A helical surface that mixes exposed hydrophobic side chains with acidic ones poses a double problem: a binder must cover the nonpolar groups while leaving each nearby carboxylate either water or a polar partner. Gas vesicle protein G2 from Halobacterium salinarum presents such a surface.

Target sequence: MFVLDDLFVNPFLSLVDILQTMALDELYDTSEIRDQIKENQLLYEIGDRPADEYERRKQELEAQLRTAEQIRDQMRDRMEIKN

The starting design is a 68-residue minibinder with two helices: SLKDFLGEALVRSLQILFDAKAIIRNSPDPGERRAARETKLAAVRRILELIEELKEVDREERHHHHHH

The predicted pose of the binder on its target:
């Protein structure tokens, strides 16, 4: 009955947890946000982006980075407690 | 079955995710990269939705197995 369940590890739950962790990491990918910050700076320096658009985009991306870092920290703390 | 359908949708969404990531990494066109970033985020959200549905289907199967 439920004793037999202990004899068989359920790999479906392990795979789903791995995929969920991967998907959340992609959703709040701070590396990608930092790359967009670098791209915005480059476009401004080569003259392809006006100064006001550059500043607006920079502030948007920096706010997104702070939010993503906060969410990732919350997720890491929850995983350490739950694990 | 519903579980098989969800699993196939999950694989398709993963394929879309990885293809979008390749475009972001490799395309020289800023417009193409921007569109690919939107595609990536949509695929990620879809993957999370499918995962929740798969967990629900799995829970229901275990519940029905014990319905006696």
């Amino acid at each position: 009955m439920f004793v037999l369940d202990d004899l068989f590890v359920n790999p479906f739950l392990s795979l789903v947890d791995i995929l969920q962790t991967m998907a959340l990491d992609e959703l709040y990918d701070t590396s990608e946000i930092r790359d967009q910050i670098k791209e915005n700076q480059l476009l401004y320096e080569i003259g392809d982006r006006p100064a006001d658009e550059y500043e607006r985009r920079k502030q948007e991306l920096e706010a997104q980075l702070r939010t993503a870092e906060q969410i990732r920290d919350q997720m890491r703390d929850r995983m350490e407690i739950k694990n | 079955s519903l579980k098989d359908f969800l699993g196939e949708a999950l694989v398709r969404s993963l394929q879309i995710l990885f293809d979008a990531k390749a475009i972001i990494r490799n395309s020289p066109d800023p417009g193409e990269r921007r569109a690919a970033r939107e595609t990536k985020l949509a695929a990620v959200r879809r993957i999370l939705e499918l995962i929740e549905e798969l967990k629900e289907v799995d829970r229901e199967e275990r519940h029905h197995h014990h319905h006696h």

All structures and outcomes here are computed, not measured, and real binding may differ. Each round mutates the parent, the best binder so far.

## Round 1: E52R

The charge reversal E52R scores about level with the starting design. Binder E52, on the second helix, hydrogen-bonds to target Q20, whereas arginine finds no lasting partner. That bond therefore appears dispensable. The parent is unchanged.

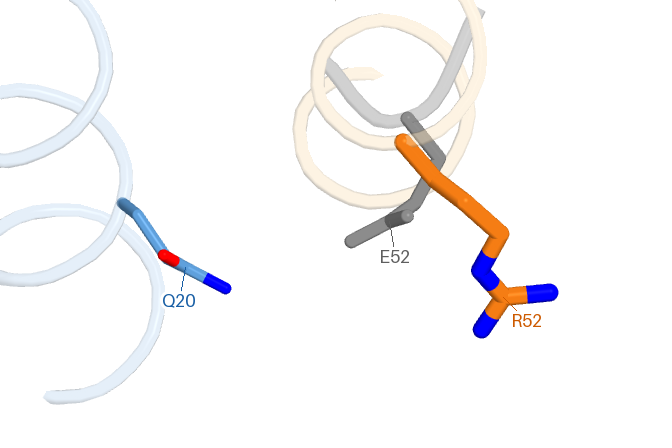
E52R near target Q20, with the old side chain in gray, the new one in orange and the target in blue. Each close-up shows one of several predicted models, with close polar atoms joined by dashes; the discussion ignores those that don't recur across predictions.

## Round 2: P30F

With P30F, the binder is predicted to bind more tightly. The proline, at the start of the second helix, has no persistent target contact, while phenylalanine lies against target E39 and L43. The larger ring probably extends the interface by covering the leucine and the nonpolar stem of the glutamate. This design becomes the parent.

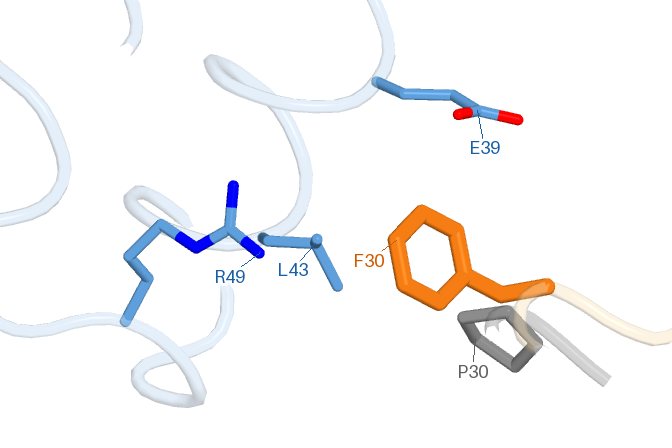
P30F with target E39, L43 and R49.

## Round 3: R37L/L48K

R37L/L48K scores far below the parent and is discarded. In the parent's second helix, R37 forms salt bridges with target E32 and E39, and L48 rests on target A23 and L24. The mutant cannot be placed reliably on the target. Removing a charge partner and putting a charge on a nonpolar patch are both plausible causes, but their effects cannot be separated.

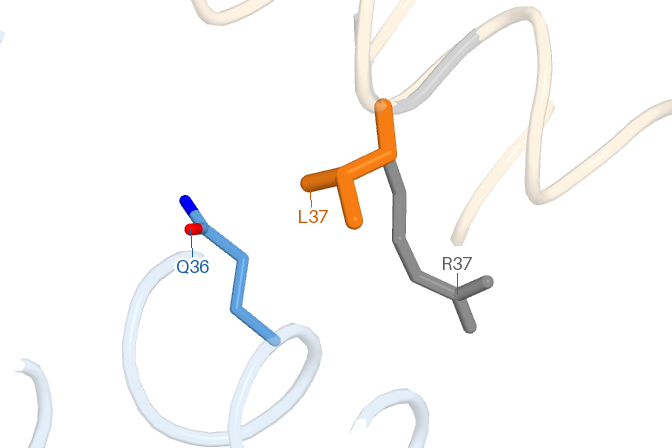
R37L and target Q36, with the old binder laid onto the new pose.

## Round 4: R34E/R45Y/I51T/H68Q

R34E/R45Y/I51T/H68Q leaves predicted binding essentially unchanged. Binder E34 gains a salt bridge to target R49 but approaches the like charge of target E39. Binder Y45 only grazes target L27. Threonine at 51 gives up isoleucine's contact with target L19 and adds a hydrogen bond to Q20, while the binder's terminal residue 68 stays unengaged. Gains and losses may cancel, and the set is not kept.

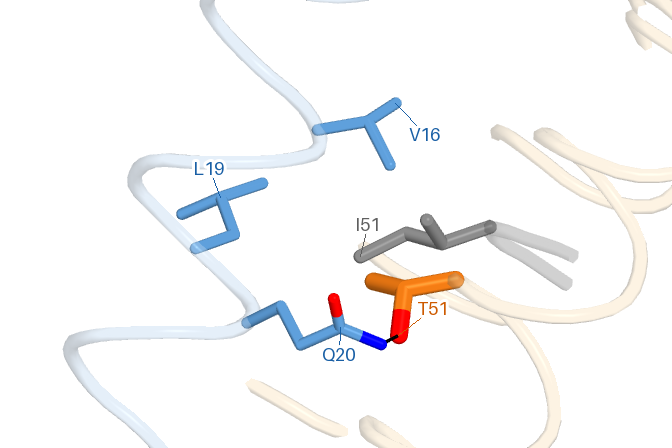
I51T with target V16, L19 and Q20.

## Round 5: V44I

V44I performs much like the parent in silico. Binder V44 already touches target A23 and L27, and isoleucine, one carbon larger, also reaches E26. The site seems to accommodate either branched side chain, and the parent stays.

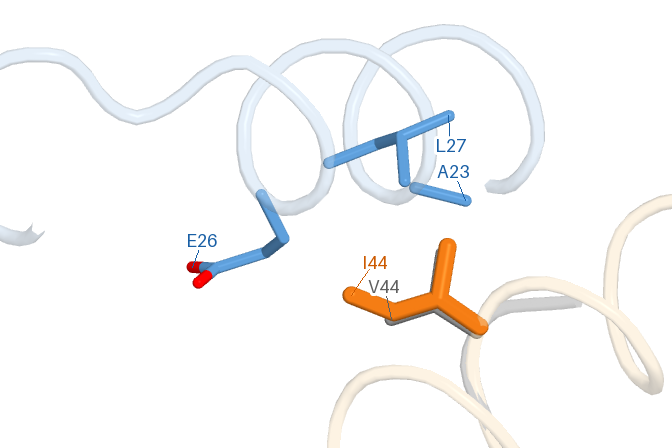
V44I with target A23, E26 and L27.

## Round 6: P28T/F30P/E52R/V57I

After P28T/F30P/E52R/V57I, the modelled interaction gets weaker. Binder positions 28 and 57 have no stable target contact before or after, and R52 again lacks the bond to target Q20. Losing F30 is the likeliest cause, given round 2. Proline does touch target E39 and L43 in this model, however, so the contacts alone do not explain the decline. The mutations are dropped.

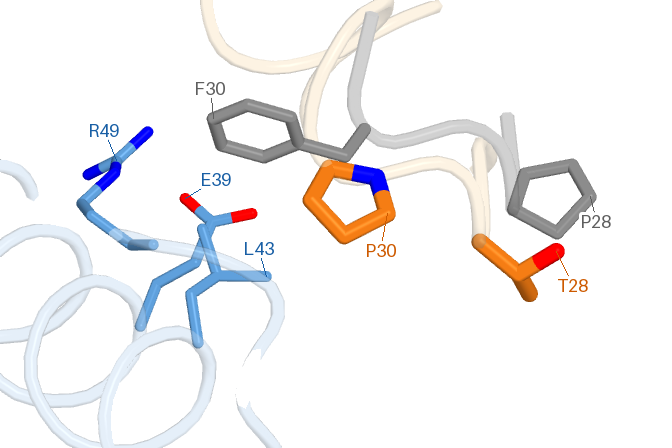
F30P and P28T, shown with target E39, L43 and R49.

## Round 7: G7I/V44I/R45Y/I51T

G7I/V44I/R45Y/I51T scores slightly above the parent. On the binder's first helix, I7 reaches target F12, which glycine did not. On the second, I44 adds target E26, Y45 settles against target L27, and T51 again trades target L19 for a hydrogen bond to Q20. Broader nonpolar coverage may account for the gain. Only G7I is new to these rounds, but it is not tested alone, so the credit belongs to the set. All four are carried forward.

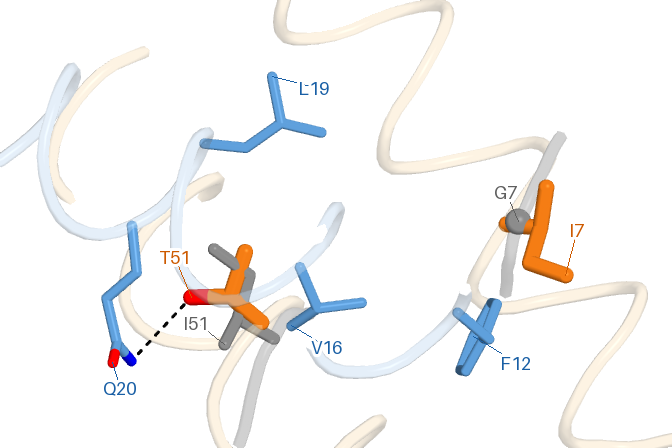
I51T and G7I with target F12, V16, L19 and Q20.

## Round 8: K3R/T51I/K55R/H68Q

K3R/T51I/K55R/H68Q makes little difference to predicted binding. Binder R55 preserves lysine's salt bridge to target D17 and hydrogen bond to Q20, as suits a conservative exchange. Binder I51 regains target L19, but L14 loses it. Target F12 loses binder I7 and is only brushed by R3, and binder Q68 has no partner. The parent is retained.

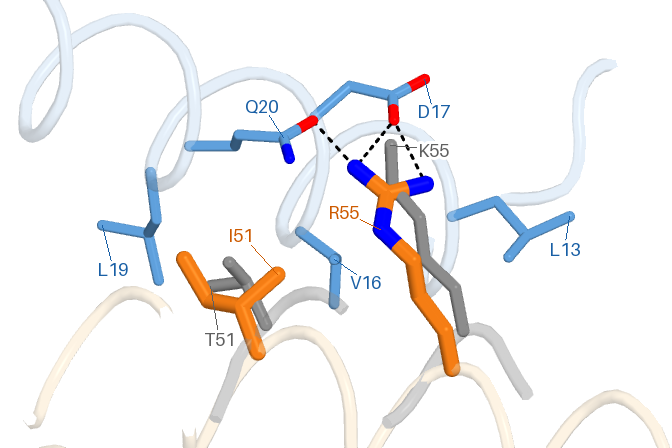
K55R and T51I with target L13, V16, D17, L19 and Q20.

## Round 9: F30I/T51V

F30I/T51V scores on a par with the parent and is not adopted. Binder I30 meets target E39 and L43 as phenylalanine does, suggesting that an aromatic ring is not required. Valine at 51 resembles threonine in shape and still touches target V16 and Q20, although it has no hydroxyl to form the hydrogen bond.

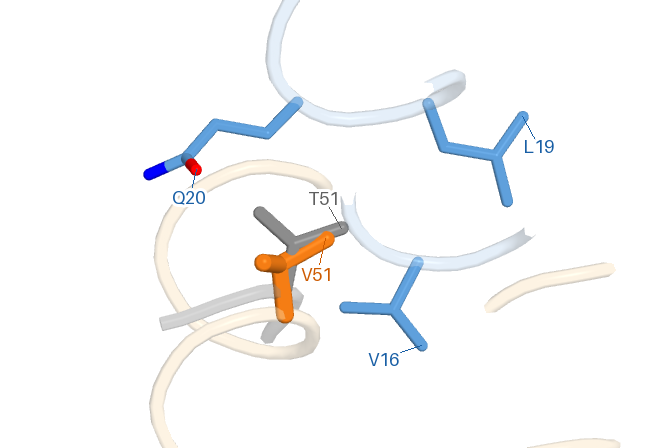
T51V with target V16, L19 and Q20.

## Round 10: R37H/Y45M/T51Q/K55Q

R37H/Y45M/T51Q/K55Q is predicted to impair binding severely. In the parent, R37 pairs with target E39 and K55 with target D17, while Y45 covers target L27 and T51 meets target V16 and Q20. The mutant yields no trustworthy binding geometry. Histidine is shorter than arginine and mostly neutral, and glutamine is uncharged, so lost charge pairing is a reasonable suspect, though no single mutation can be blamed. The parent stands.

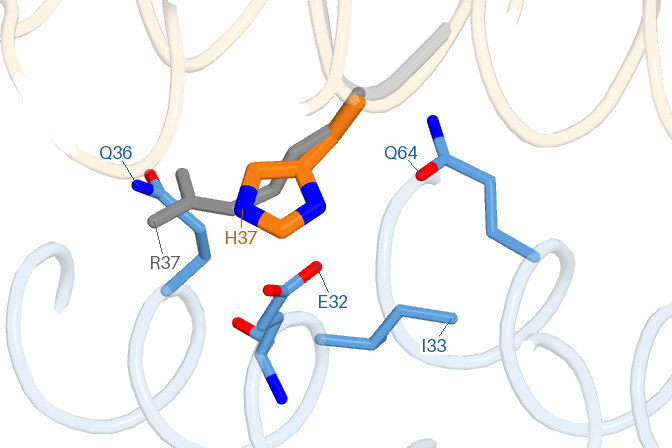
R37H with target E32, I33, Q36 and Q64, the old binder superimposed on the new pose.

## Round 11: I16T

With I16T, the modelled interaction holds steady. Neither side chain at this first-helix position engages the target consistently, which may be why the added polarity is tolerated. The mutation is not kept.

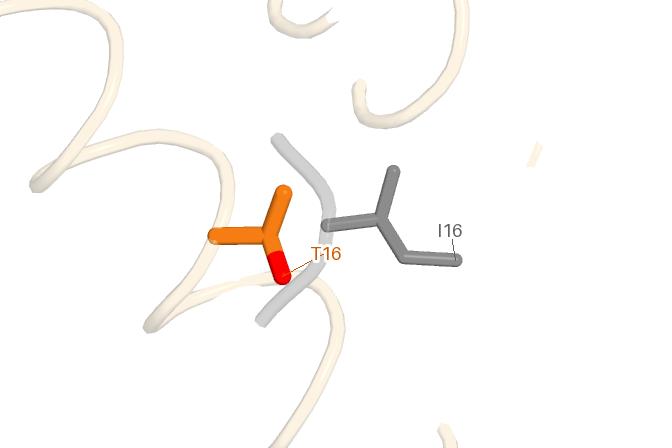
I16T, with no target residue close enough to draw.

## Round 12: S27T/E32V

S27T/E32V outperforms the parent in silico. Binder position 27 lies in the loop between the helices and position 32 early in the second helix, and neither holds a target contact before or after. The salt bridge from binder K40 to target E32 disappears. These contacts do not explain the gain, although an effect on the binder's local shape is possible. Both mutations pass into the new parent.

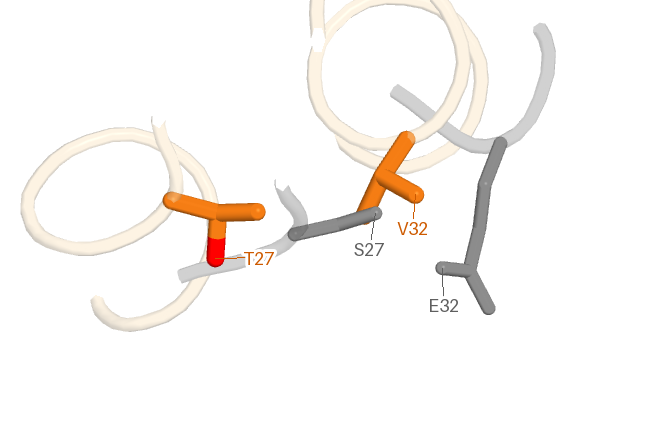
S27T and E32V on the binder, with no target residue near enough to show.

## Round 13: E8A/K55I

E8A/K55I scores about the same as the parent, which is retained. Binder position 8 has no regular partner in either form. Isoleucine at 55 keeps target V16 but loses lysine's contact with L13, salt bridge to D17 and hydrogen bond to Q20. Those links thus seem dispensable here, which points suspicion for round 10 more toward R37H.

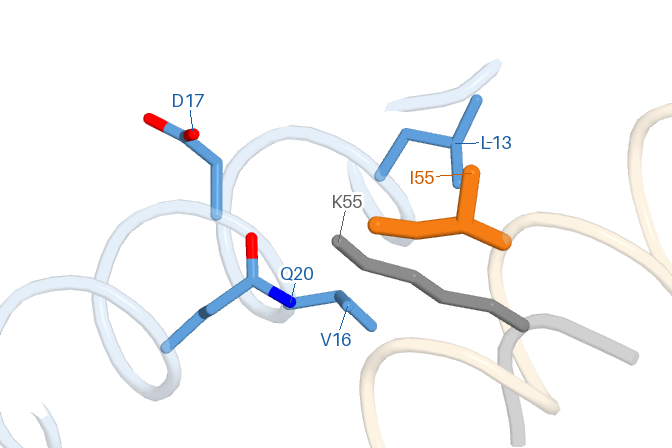
K55I with target L13, V16, D17 and Q20.

## Round 14: D29S/K55V/D58Y/H68Q

D29S/K55V/D58Y/H68Q is predicted to bind slightly more weakly. Binder V55 loses lysine's polar links and only skims target L13 and V16. Tyrosine at 58 lies against target F12 and L13 but forfeits aspartate's hydrogen bond to N10. Binder positions 29 and 68 remain unengaged. Looser packing at 55 may contribute, though it is not isolated, and the set is discarded.

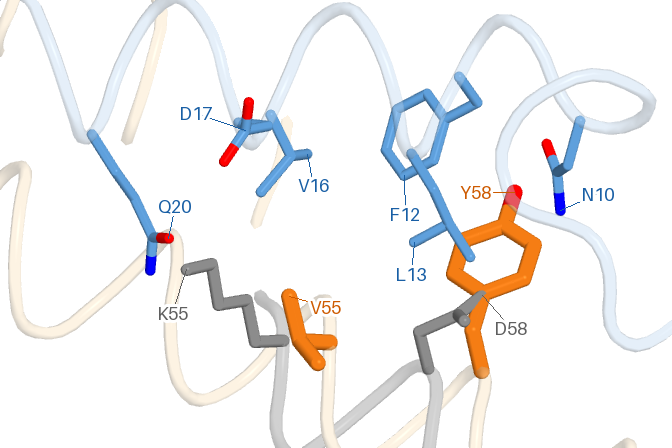
D58Y and K55V with target N10, F12, L13, V16, D17 and Q20.

## What the target asks of a binder

The best design is that of round 12, which carries G7I/S27T/P30F/E32V/V44I/R45Y/I51T. It scores far above the start, and its interface is predicted with moderate confidence.

Its sequence is: SLKDFLIEALVRSLQILFDAKAIIRNTPDFGVRRAARETKLAAIYRILELTEELKEVDREERHHHHHH

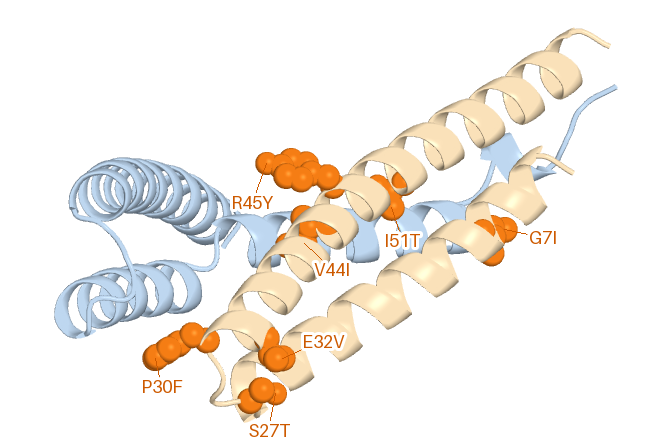
The whole complex, with the target in pale blue, the binder in pale orange and side chains that differ from the start as orange spheres.

The predictions favor a nonpolar face along the target stretch from F12 to L27, supplied by binder I7, L14 and L17 on the first helix and I44, Y45, I47, L48 and L54 on the second. They also favor a bulky hydrophobic residue at binder position 30, against target E39 and L43. Phenylalanine there is the only gain traced to a single mutation, and isoleucine appears to substitute.

At the target's acidic patch, the models favor positive partners: binder K21 and K40 for target E26, binder R33 for target E39, and binder R37 for target E32 and E39. The region around target Q20 is more permissive, accepting threonine, valine or isoleucine at binder position 51, glutamate or arginine at 52, and lysine, arginine or isoleucine at 55.

The predictions argue against returning to proline at 30, replacing R37 with a shorter, neutral residue or putting a charge at 48. Both large losses involve binder R37, although each of these warnings rests on mutations made in combination.